The target is a DUF4258 domain-containing protein from a Bacteroidota bacterium.

Target sequence: MDFVYSKHALIQIELRNLPVSAVEDVLRNPDRIINDVADVLVYQKVVIEAGKSYLYRVFVNASKTPGMVITAYRTSKTDKYENKI

Starting nanobody, numbered sequentially along the chain: DVQLVESGGGLVHPGGSLRLSCAASGRTSGTKFMGWFRQAPGKDREFVAAIVLRVGSTYYADSVQGRFTISRDNDKNSVYLQMNSLKPEDTAVYYCAATNSNYASRRAGDWDYWGRGTQVTVSS

A model of the two together, with the target as the first chain:
């Protein structure tokens, strides 16, 4: 499935040092897709980087096709999300 | 409760196509995701595809990406699985699944409602 990136998302990915390949892997092979507010979906995946677990959360505006990535981040606090992966 | 009824399974040769249907009935207004899982003999039930009913976004297992297409018809409370370029390893019972949860996952245990399944056999 194809995605486009907003300017804000590209800035956040760069500022947060997120590997683009990891964001693309989350979009292609998520562990979970969550309904957020309105037409926003959150694509989530636990990714192992240098022996550490991170939860990637990629926010997609799905009101149009292709969906638009609006922001992304990763967190080492994977247990805060009660939905097991 | 939601009832799910699958149809469209059968026997096809490798390279063939089938279209599965799943009709949902009952208390469907709270259902947010529908999807397909499959189970081959002696194996665990595995994720195939899911669709977000509100917006139509889809995602697939790697093993079926590019060959299978999930779609929906919300007016008929139905989802479909178009299966192209079928391979012997696609042989399984295919189950429709649905959830009222605010998320969908690849784990069968996270889904609330299940059909009884439809057999797909890909053989020479």
């Amino acid at each position: 499935m194809d995605f486009v990136y907003s300017k804000h998302a590209l800035i956040q990915i760069e500022l947060r040092n997120l590997p683009v390949s990891a964001v693309e892997d989350v979009l292609r092979n998520p562990d979970r897709i969550i309904n957020d507010v309105a037409d926003v979906l959150v694509y989530q995946k636990v990714v192992i980087e240098a022996g550490k677990s991170y939860l990637y959360r990629v926010f997609v505006n799905a009101s149009k096709t292709p969906g638009m990535v609006i922001t992304a981040y990763r967190t080492s606090k994977t247990d805060k999300y009660e939905n097991k992966i | 409760d939601v009832q799910l009824v699958e149809s469209g399974g059968g026997l096809v040769h490798p390279g063939g196509s089938l279209r599965l249907s799943c009709a949902a009935s009952g208390r469907t207004s709270g259902t947010k995701f529908m999807g397909w899982f499959r189970q081959a003999p002696g194996k665990d039930r595995e994720f195939v595809a899911a669709i977000v009913l509100r917006v139509g976004s889809t995602y697939y297992a790697d093993s079926v990406q590019g060959r299978f297409t999930i779609s929906r018809d919300n007016d008929k409370n139905s989802v479909y699985l178009q299966m192209n370029s079928l391979k012997p390893e696609d042989t399984a019972v295919y189950y429709c699944a649905a959830t009222n949860s605010n998320y969908a996952s690849r784990r069968a245990g996270d889904w609330d409602y299940w059909g009884r399944g439809t057999q797909v056999t890909v053989s020479s």

All structures and binding changes here were predicted by computer, and none was measured.

The first variant changed alanine 104 to serine in the binder's CDR3, and predicted affinity improved over the starting design. Ala104 already shared a backbone-to-backbone hydrogen bond with target Ile33. Serine kept it and added a second bond to the same backbone, so a small hydroxyl probably reinforced the pairing. This became the best design so far.

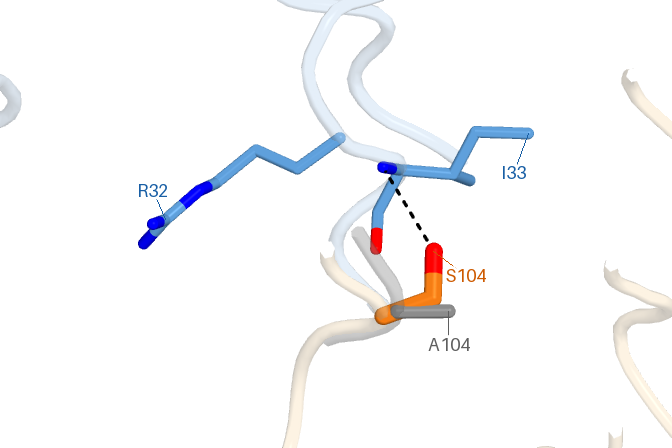
Alanine 104 to serine beside target Arg32 and Ile33, with the old side chain in gray, the new one in orange and the target in blue. In every panel, a dashed line is a polar contact in that particular model; only those that persist from model to model count as bonds in the text.

Threonine 31 to isoleucine, tyrosine 103 to tryptophan and serine 104 to alanine together likely tied with the best design so far on binding. Position 31 in CDR1 made no lasting contact either way, and Trp103 in CDR3 lay against target Arg32 and Ile34 just as tyrosine had. Ala104 gave up the extra hydrogen bond. A gain may have offset that loss, but none of the three was kept.

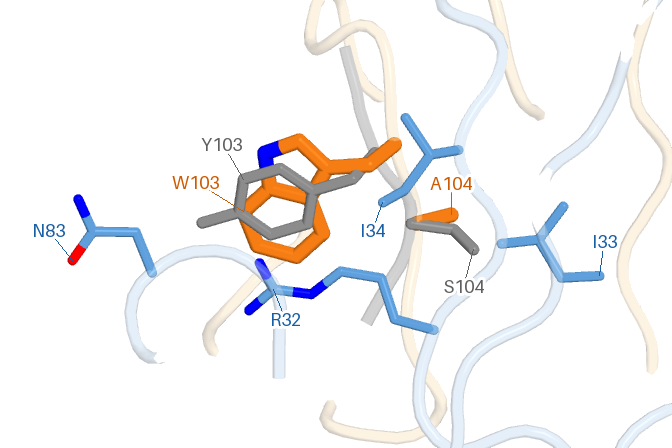
Tyrosine 103 to tryptophan and serine 104 to alanine, with target Arg32, Ile33, Ile34 and Asn83.

The next variant combined serine 57 to phenylalanine and tyrosine 59 to leucine in CDR2 with tyrosine 103 to tryptophan, and its affinity was estimated to be higher than that of the best design so far. Ser57 had only grazed the target, whereas phenylalanine settled against target Met1, Phe3, Leu41, Ala62 and Gly67. Leu59 kept tyrosine's contacts with target Pro30 and Ile33, and Trp103 kept those with Arg32 and Ile34. Covering a largely nonpolar patch is a plausible benefit, though the credit belongs to the group. All three were carried forward.

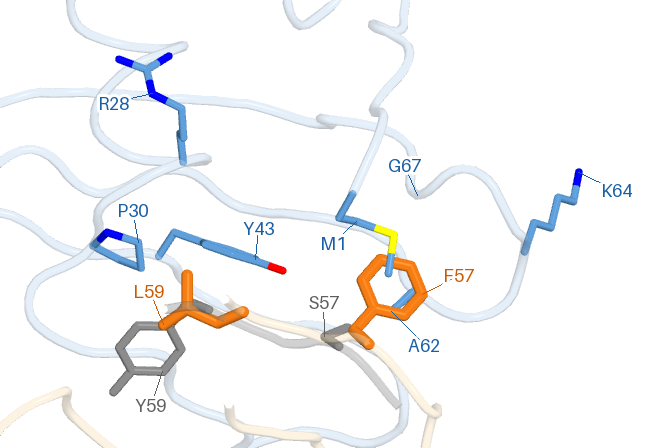
Serine 57 to phenylalanine and tyrosine 59 to leucine, with target residues including Met1, Pro30, Ala62 and Gly67.

Changing serine 101 to lysine in CDR3 gave the target what was predicted to be a tighter partner. Neither residue touched the target consistently, although binder Val52 gained a contact with target Asn35. The contacts do not really explain the improvement. Lys101 joined the best design so far.

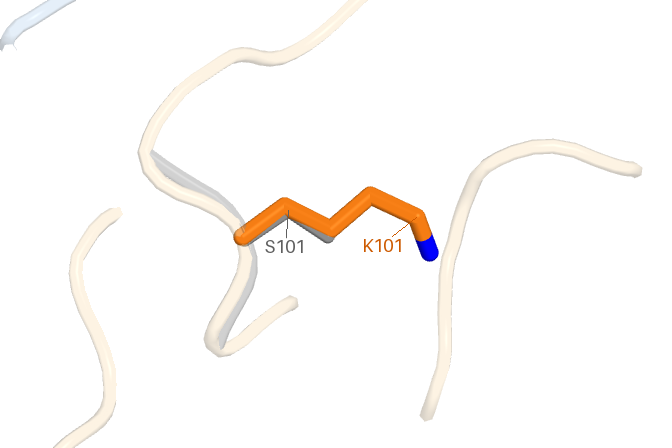
Serine 101 to lysine, with no target residue close enough to be drawn.

With phenylalanine 57 to serine, serine 104 to alanine and arginine 107 to asparagine, the binder was modelled to hold about as tightly as the best design so far. Ser57 lost most of the ring's contacts. Ala104 kept the backbone bond to target Ile33, by now the only bond serine was making there, and position 107 had no stable contact either way. Binder Arg106 gained a hydrogen bond to the backbone of target Asn29. The tie suggests that Phe57 was not indispensable, but the variant was not adopted.

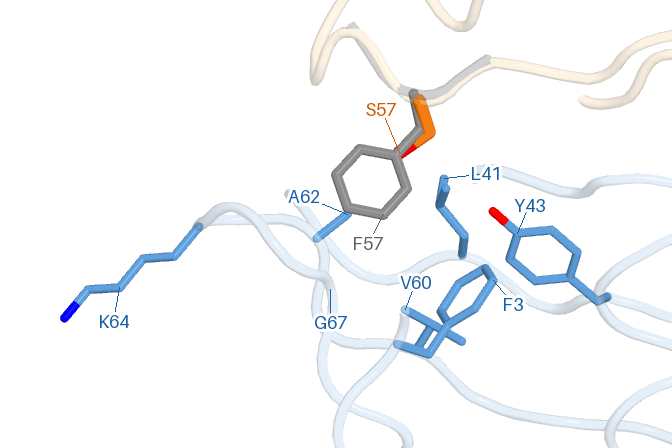
Phenylalanine 57 to serine, with target residues including Phe3, Leu41, Tyr43, Ala62 and Gly67.

For valine 55 to phenylalanine, glycine 56 to valine and leucine 59 to lysine, all in CDR2, predicted affinity was severely compromised. Phe55 still met target Asp39, Leu41 and Ala62, Val56 still only brushed Met1, and Lys59 still lay on Pro30 and Ile33. However, binder Val52 lost its contact with target Asn35, and binder Arg54 no longer rested against Ala38. Extra bulk, the loss of a flexible glycine or a charge on a nonpolar surface could each have been responsible.

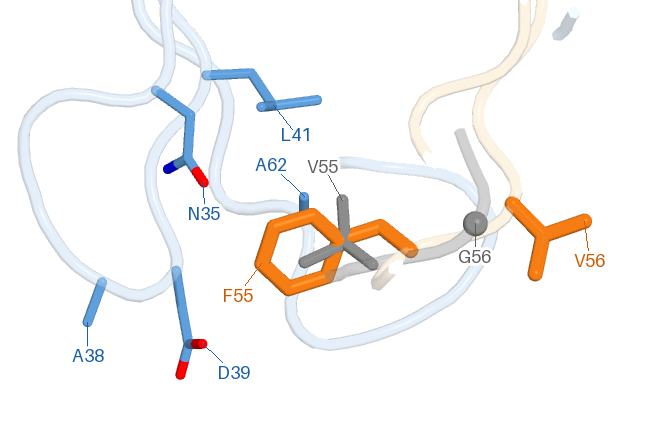
Valine 55 to phenylalanine and glycine 56 to valine, with target Asn35, Ala38, Asp39, Leu41 and Ala62.

Arginine 54 to lysine, phenylalanine 57 to serine and tryptophan 103 to tyrosine left computed affinity greatly diminished versus the best design so far. In CDR2, Arg54 had formed a salt bridge with target Asp39 while touching Ala38 and hydrogen bonding to its backbone. Lysine preserved only the salt bridge. Ser57 again shed the ring's contacts, while Tyr103 kept the same partners. Since Ser57 had been tolerated in another combination, the loss of arginine's broad, many-donor tip is a reasonable suspect, though it was not isolated.

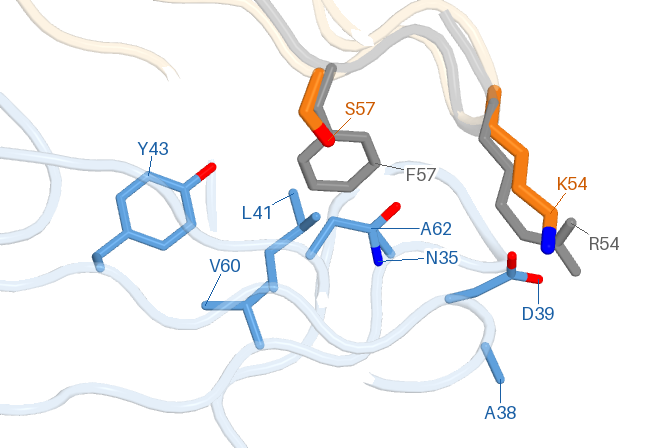
Phenylalanine 57 to serine and arginine 54 to lysine, with target residues including Ala38, Asp39, Leu41 and Ala62.

Against the best design so far, arginine 106 to glutamate likely lost heavily on binding. This CDR3 arginine had hydrogen bonded to the backbones of target Arg28 and Pro30, and both touched and bonded to Asn29. With glutamate, the complex could not be modelled reliably. Backbone carbonyls need hydrogen bond donors, which a shorter, negatively charged side chain would not supply.

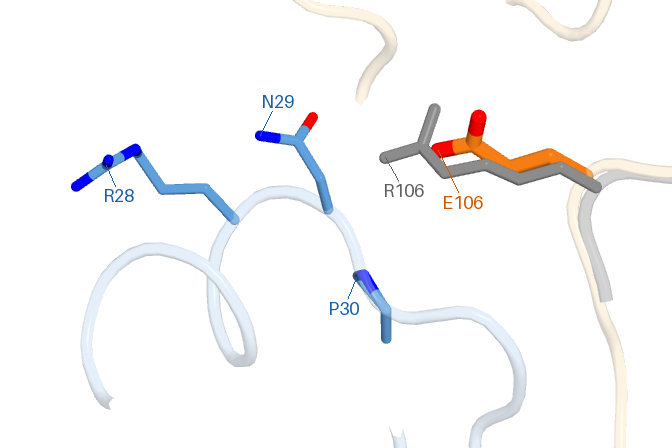
Arginine 106 to glutamate, with target Arg28, Asn29 and Pro30.

The affinity of the phenylalanine 33 to isoleucine variant was estimated to be far lower than that of the best design so far. The binder's Phe33, in CDR1, had rested against the target's Ile33, and without it no dependable binding arrangement emerged. Both side chains are hydrophobic, so the shape of the flat ring probably mattered.

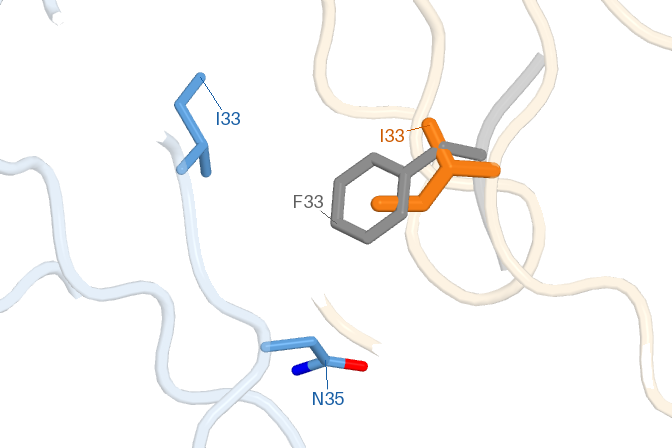
Binder phenylalanine 33 to isoleucine, with target Ile33 and Asn35.

Changing phenylalanine 33 to tyrosine was predicted to give the target a much looser partner. Tyrosine traded the nonpolar contact with target Ile33 for hydrogen bonds to the backbones of Ile33 and Asn35. Meanwhile, binder Val52, Arg54 and Val55 lost close contacts with target Asn35, Ala38 and Asp39, respectively. Accommodating the hydroxyl may have displaced CDR2, costing more than the new bonds returned.

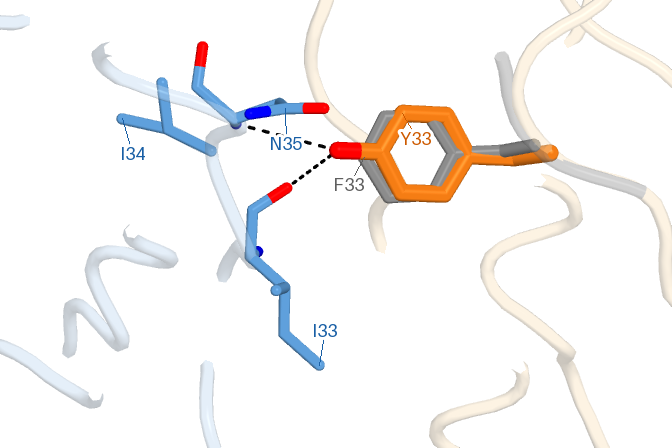
Binder phenylalanine 33 to tyrosine, with target Ile33, Ile34 and Asn35.

Phenylalanine 57 to serine, leucine 59 to tyrosine and glycine 109 to serine produced a binder expected to be far weaker than the best design so far. Ser57 left the nonpolar patch mostly uncovered, Tyr59 kept the contacts with target Pro30 and Ile33, and position 109 in CDR3 stayed off the target. Binder Asp110 gained a salt bridge to target Arg32, while binder Arg106 lost its hydrogen bond to Asn29. Undoing both earlier CDR2 substitutions may have hurt, as may replacing the glycine.

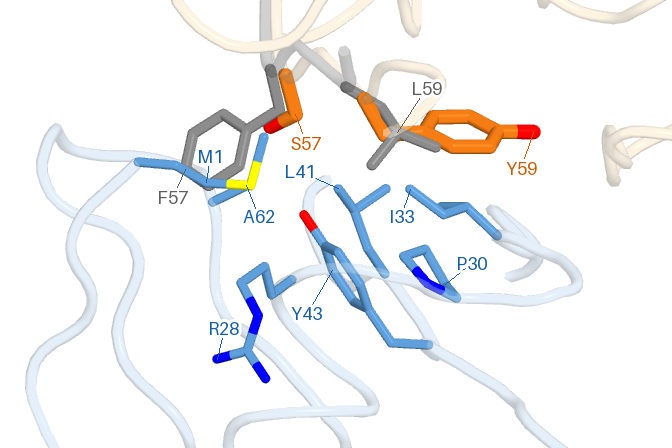
Phenylalanine 57 to serine and leucine 59 to tyrosine, with target residues including Met1, Pro30, Ile33, Leu41 and Ala62.

With phenylalanine 33 to glycine, arginine 54 to phenylalanine and tryptophan 103 to leucine, predicted affinity was badly compromised. The substitutions removed the ring against target Ile33, the charge paired with Asp39 and the broad aromatic face over Arg32 and Ile34. No trustworthy model of the complex resulted, so the blame cannot be divided, although position 33 had already proved sensitive on its own.

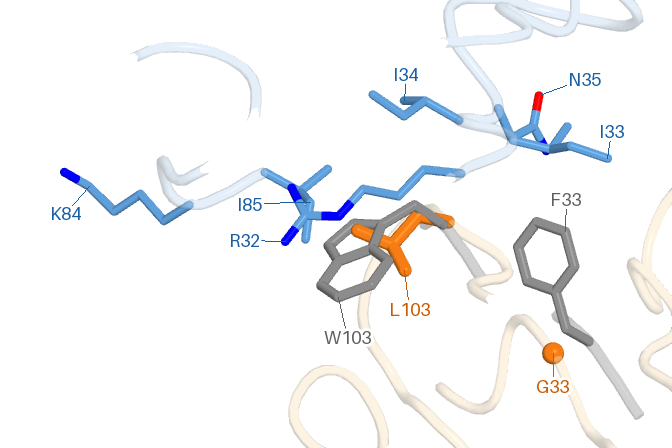
Tryptophan 103 to leucine and phenylalanine 33 to glycine, with target residues including Arg32, Ile33, Ile34 and Asn35.

Valine 55 to histidine, phenylalanine 57 to arginine and threonine 58 to tyrosine left modelled affinity sharply below that of the best design so far. His55 kept valine's partners, and Tyr58 made fuller contact with target Met1. Arg57 hydrogen bonded to the backbone of target Lys64 but retained only Leu41 from the ring's contacts. Binder Arg54 also lost its hold on target Ala38. Polar groups may suit this largely nonpolar patch poorly, and the larger side chains may have shifted CDR2.

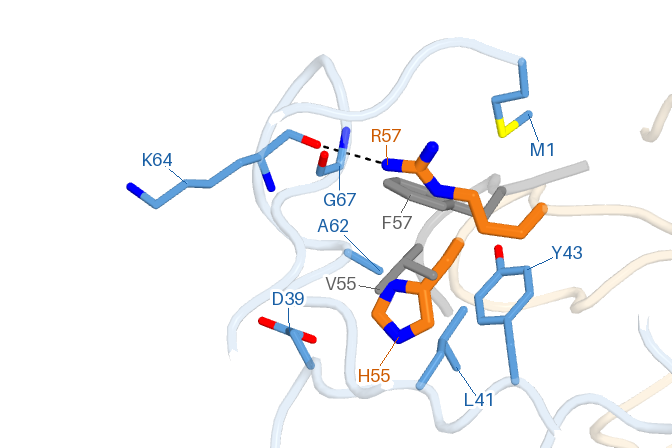
Phenylalanine 57 to arginine and valine 55 to histidine, with target residues including Met1, Asp39, Leu41, Ala62 and Lys64.

Arginine 54 to valine, tryptophan 103 to valine and arginine 106 to isoleucine likely lost to the best design so far by a wide margin. Val54 no longer engaged target Ala38 or Asp39. Val103 still touched target Arg32 and Ile34 and added Ile85. Ile106 exchanged arginine's bonds along target Arg28 to Pro30 for a contact and a backbone bond with Asp31. New contacts appeared elsewhere too, but apparently could not make up for the losses, which included both arginines' polar interactions.

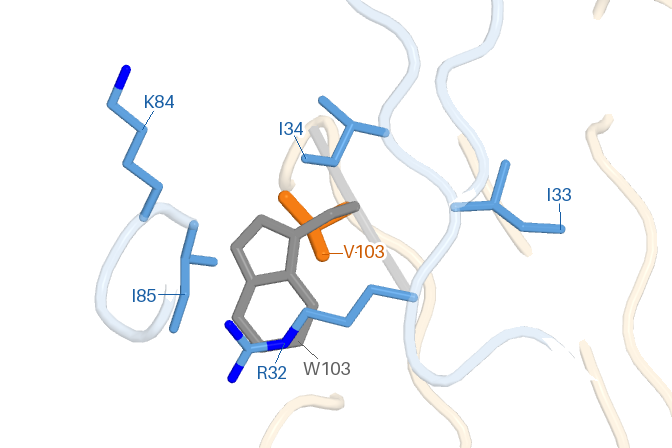
Tryptophan 103 to valine, with target Arg32, Ile33, Ile34, Lys84 and Ile85.

For serine 105 to alanine in CDR3, affinity was estimated to be lower than that of the best design so far. Serine had only skimmed target Asp31 and Arg32, while alanine sat more firmly against Arg32. That does not account for the decline, though a hydroxyl may suit these charged neighbours or help shape the loop.

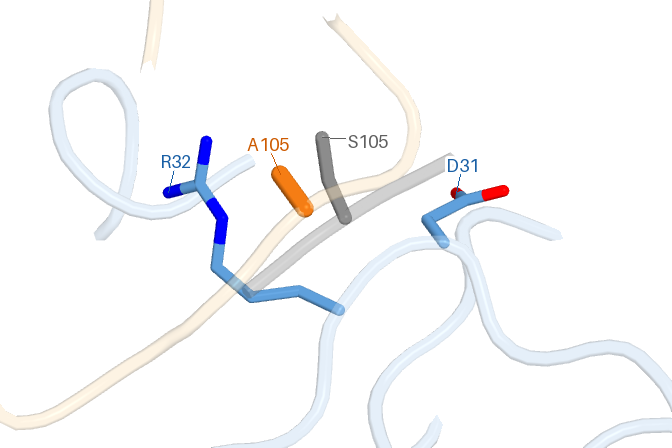
Serine 105 to alanine, with target Asp31 and Arg32.

Changing valine 52 to serine in CDR2 was expected to make the nanobody a far looser partner. Valine had nestled against target Asn35 and Leu41, whereas serine hardly reached Asn35 and lost Leu41. Binder Phe33 also came away from target Ile33, and binder Asn102 traded its bond to Asp36 for more contact with Asn35. The smaller, polar residue probably left a gap in the interface.

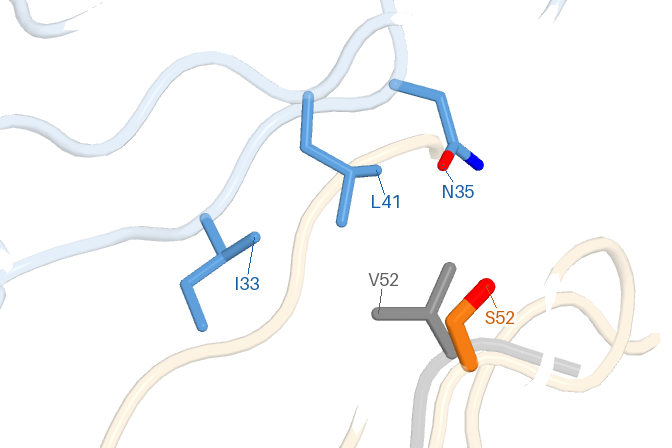
Valine 52 to serine, with target Ile33, Asn35 and Leu41.

With valine 52 to leucine, the binder was predicted to be much weaker than the best design so far. Valine's fit against target Asn35 and Leu41 gave way to a complex that could not be placed with any certainty. Leucine is hydrophobic but longer, so, taken with the serine result, this suggests a space closely matched to valine.

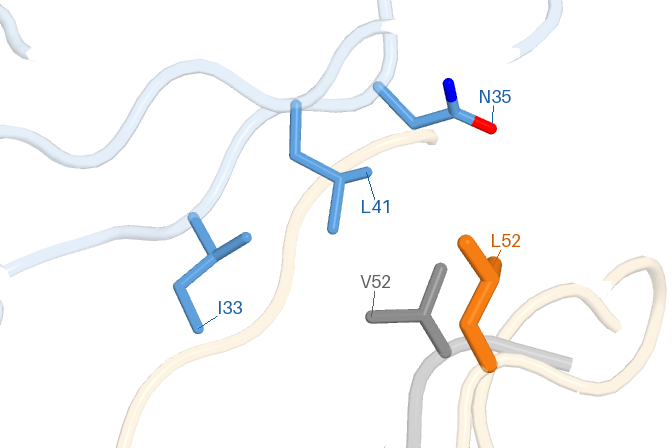
Valine 52 to leucine, with target Ile33, Asn35 and Leu41.

The best design overall carried serine 57 to phenylalanine, tyrosine 59 to leucine, serine 101 to lysine, tyrosine 103 to tryptophan and alanine 104 to serine. It had a confidently modelled interface and was predicted to bind far better than the start.

Final sequence: DVQLVESGGGLVHPGGSLRLSCAASGRTSGTKFMGWFRQAPGKDREFVAAIVLRVGFTLYADSVQGRFTISRDNDKNSVYLQMNSLKPEDTAVYYCAATNKNWSSRRAGDWDYWGRGTQVTVSS

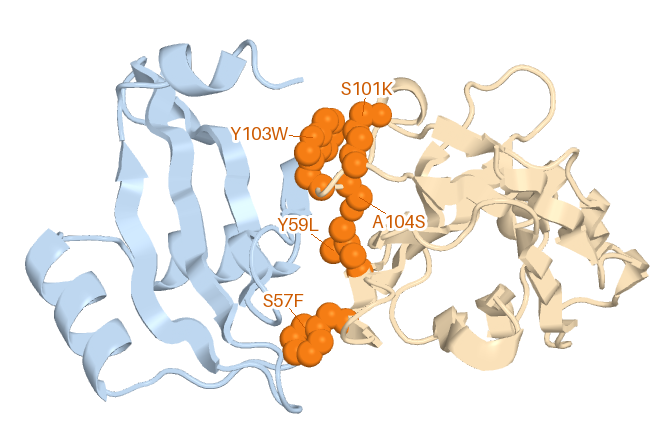
The final complex, with the target in pale blue, the binder in pale orange and side chains that differ from the start as orange spheres.

For this target, the predictions favor a CDR3 that pairs backbones with it, through binder Asn102 to target Asn35 and a small residue at 104, preferably serine, to target Ile33. Binder Arg106 should donate hydrogen bonds along target Arg28 to Pro30, and binder Arg54 should engage Ala38 and Asp39. The clearest demands on shape are binder Phe33 against target Ile33 and binder Val52 against Asn35 and Leu41.

With less certainty, because they were changed only in groups, the predictions favor a compact valine at binder position 55, phenylalanine at 57 over the patch around target Leu41 and Ala62, leucine at 59 against Pro30 and Ile33, and an aromatic ring at 103 over Arg32 and Ile34. Binder Lys101 and Ser105 were also preferred, for reasons the contacts leave open.

The predictions argue against an acid at binder position 106, removing either key arginine, resizing Val52, swapping Phe33 even for a close relative, and crowding CDR2 with bulky or charged groups. Several variants gained hydrogen bonds or salt bridges and still fared worse, so a new contact is worth pursuing only if the existing fit survives.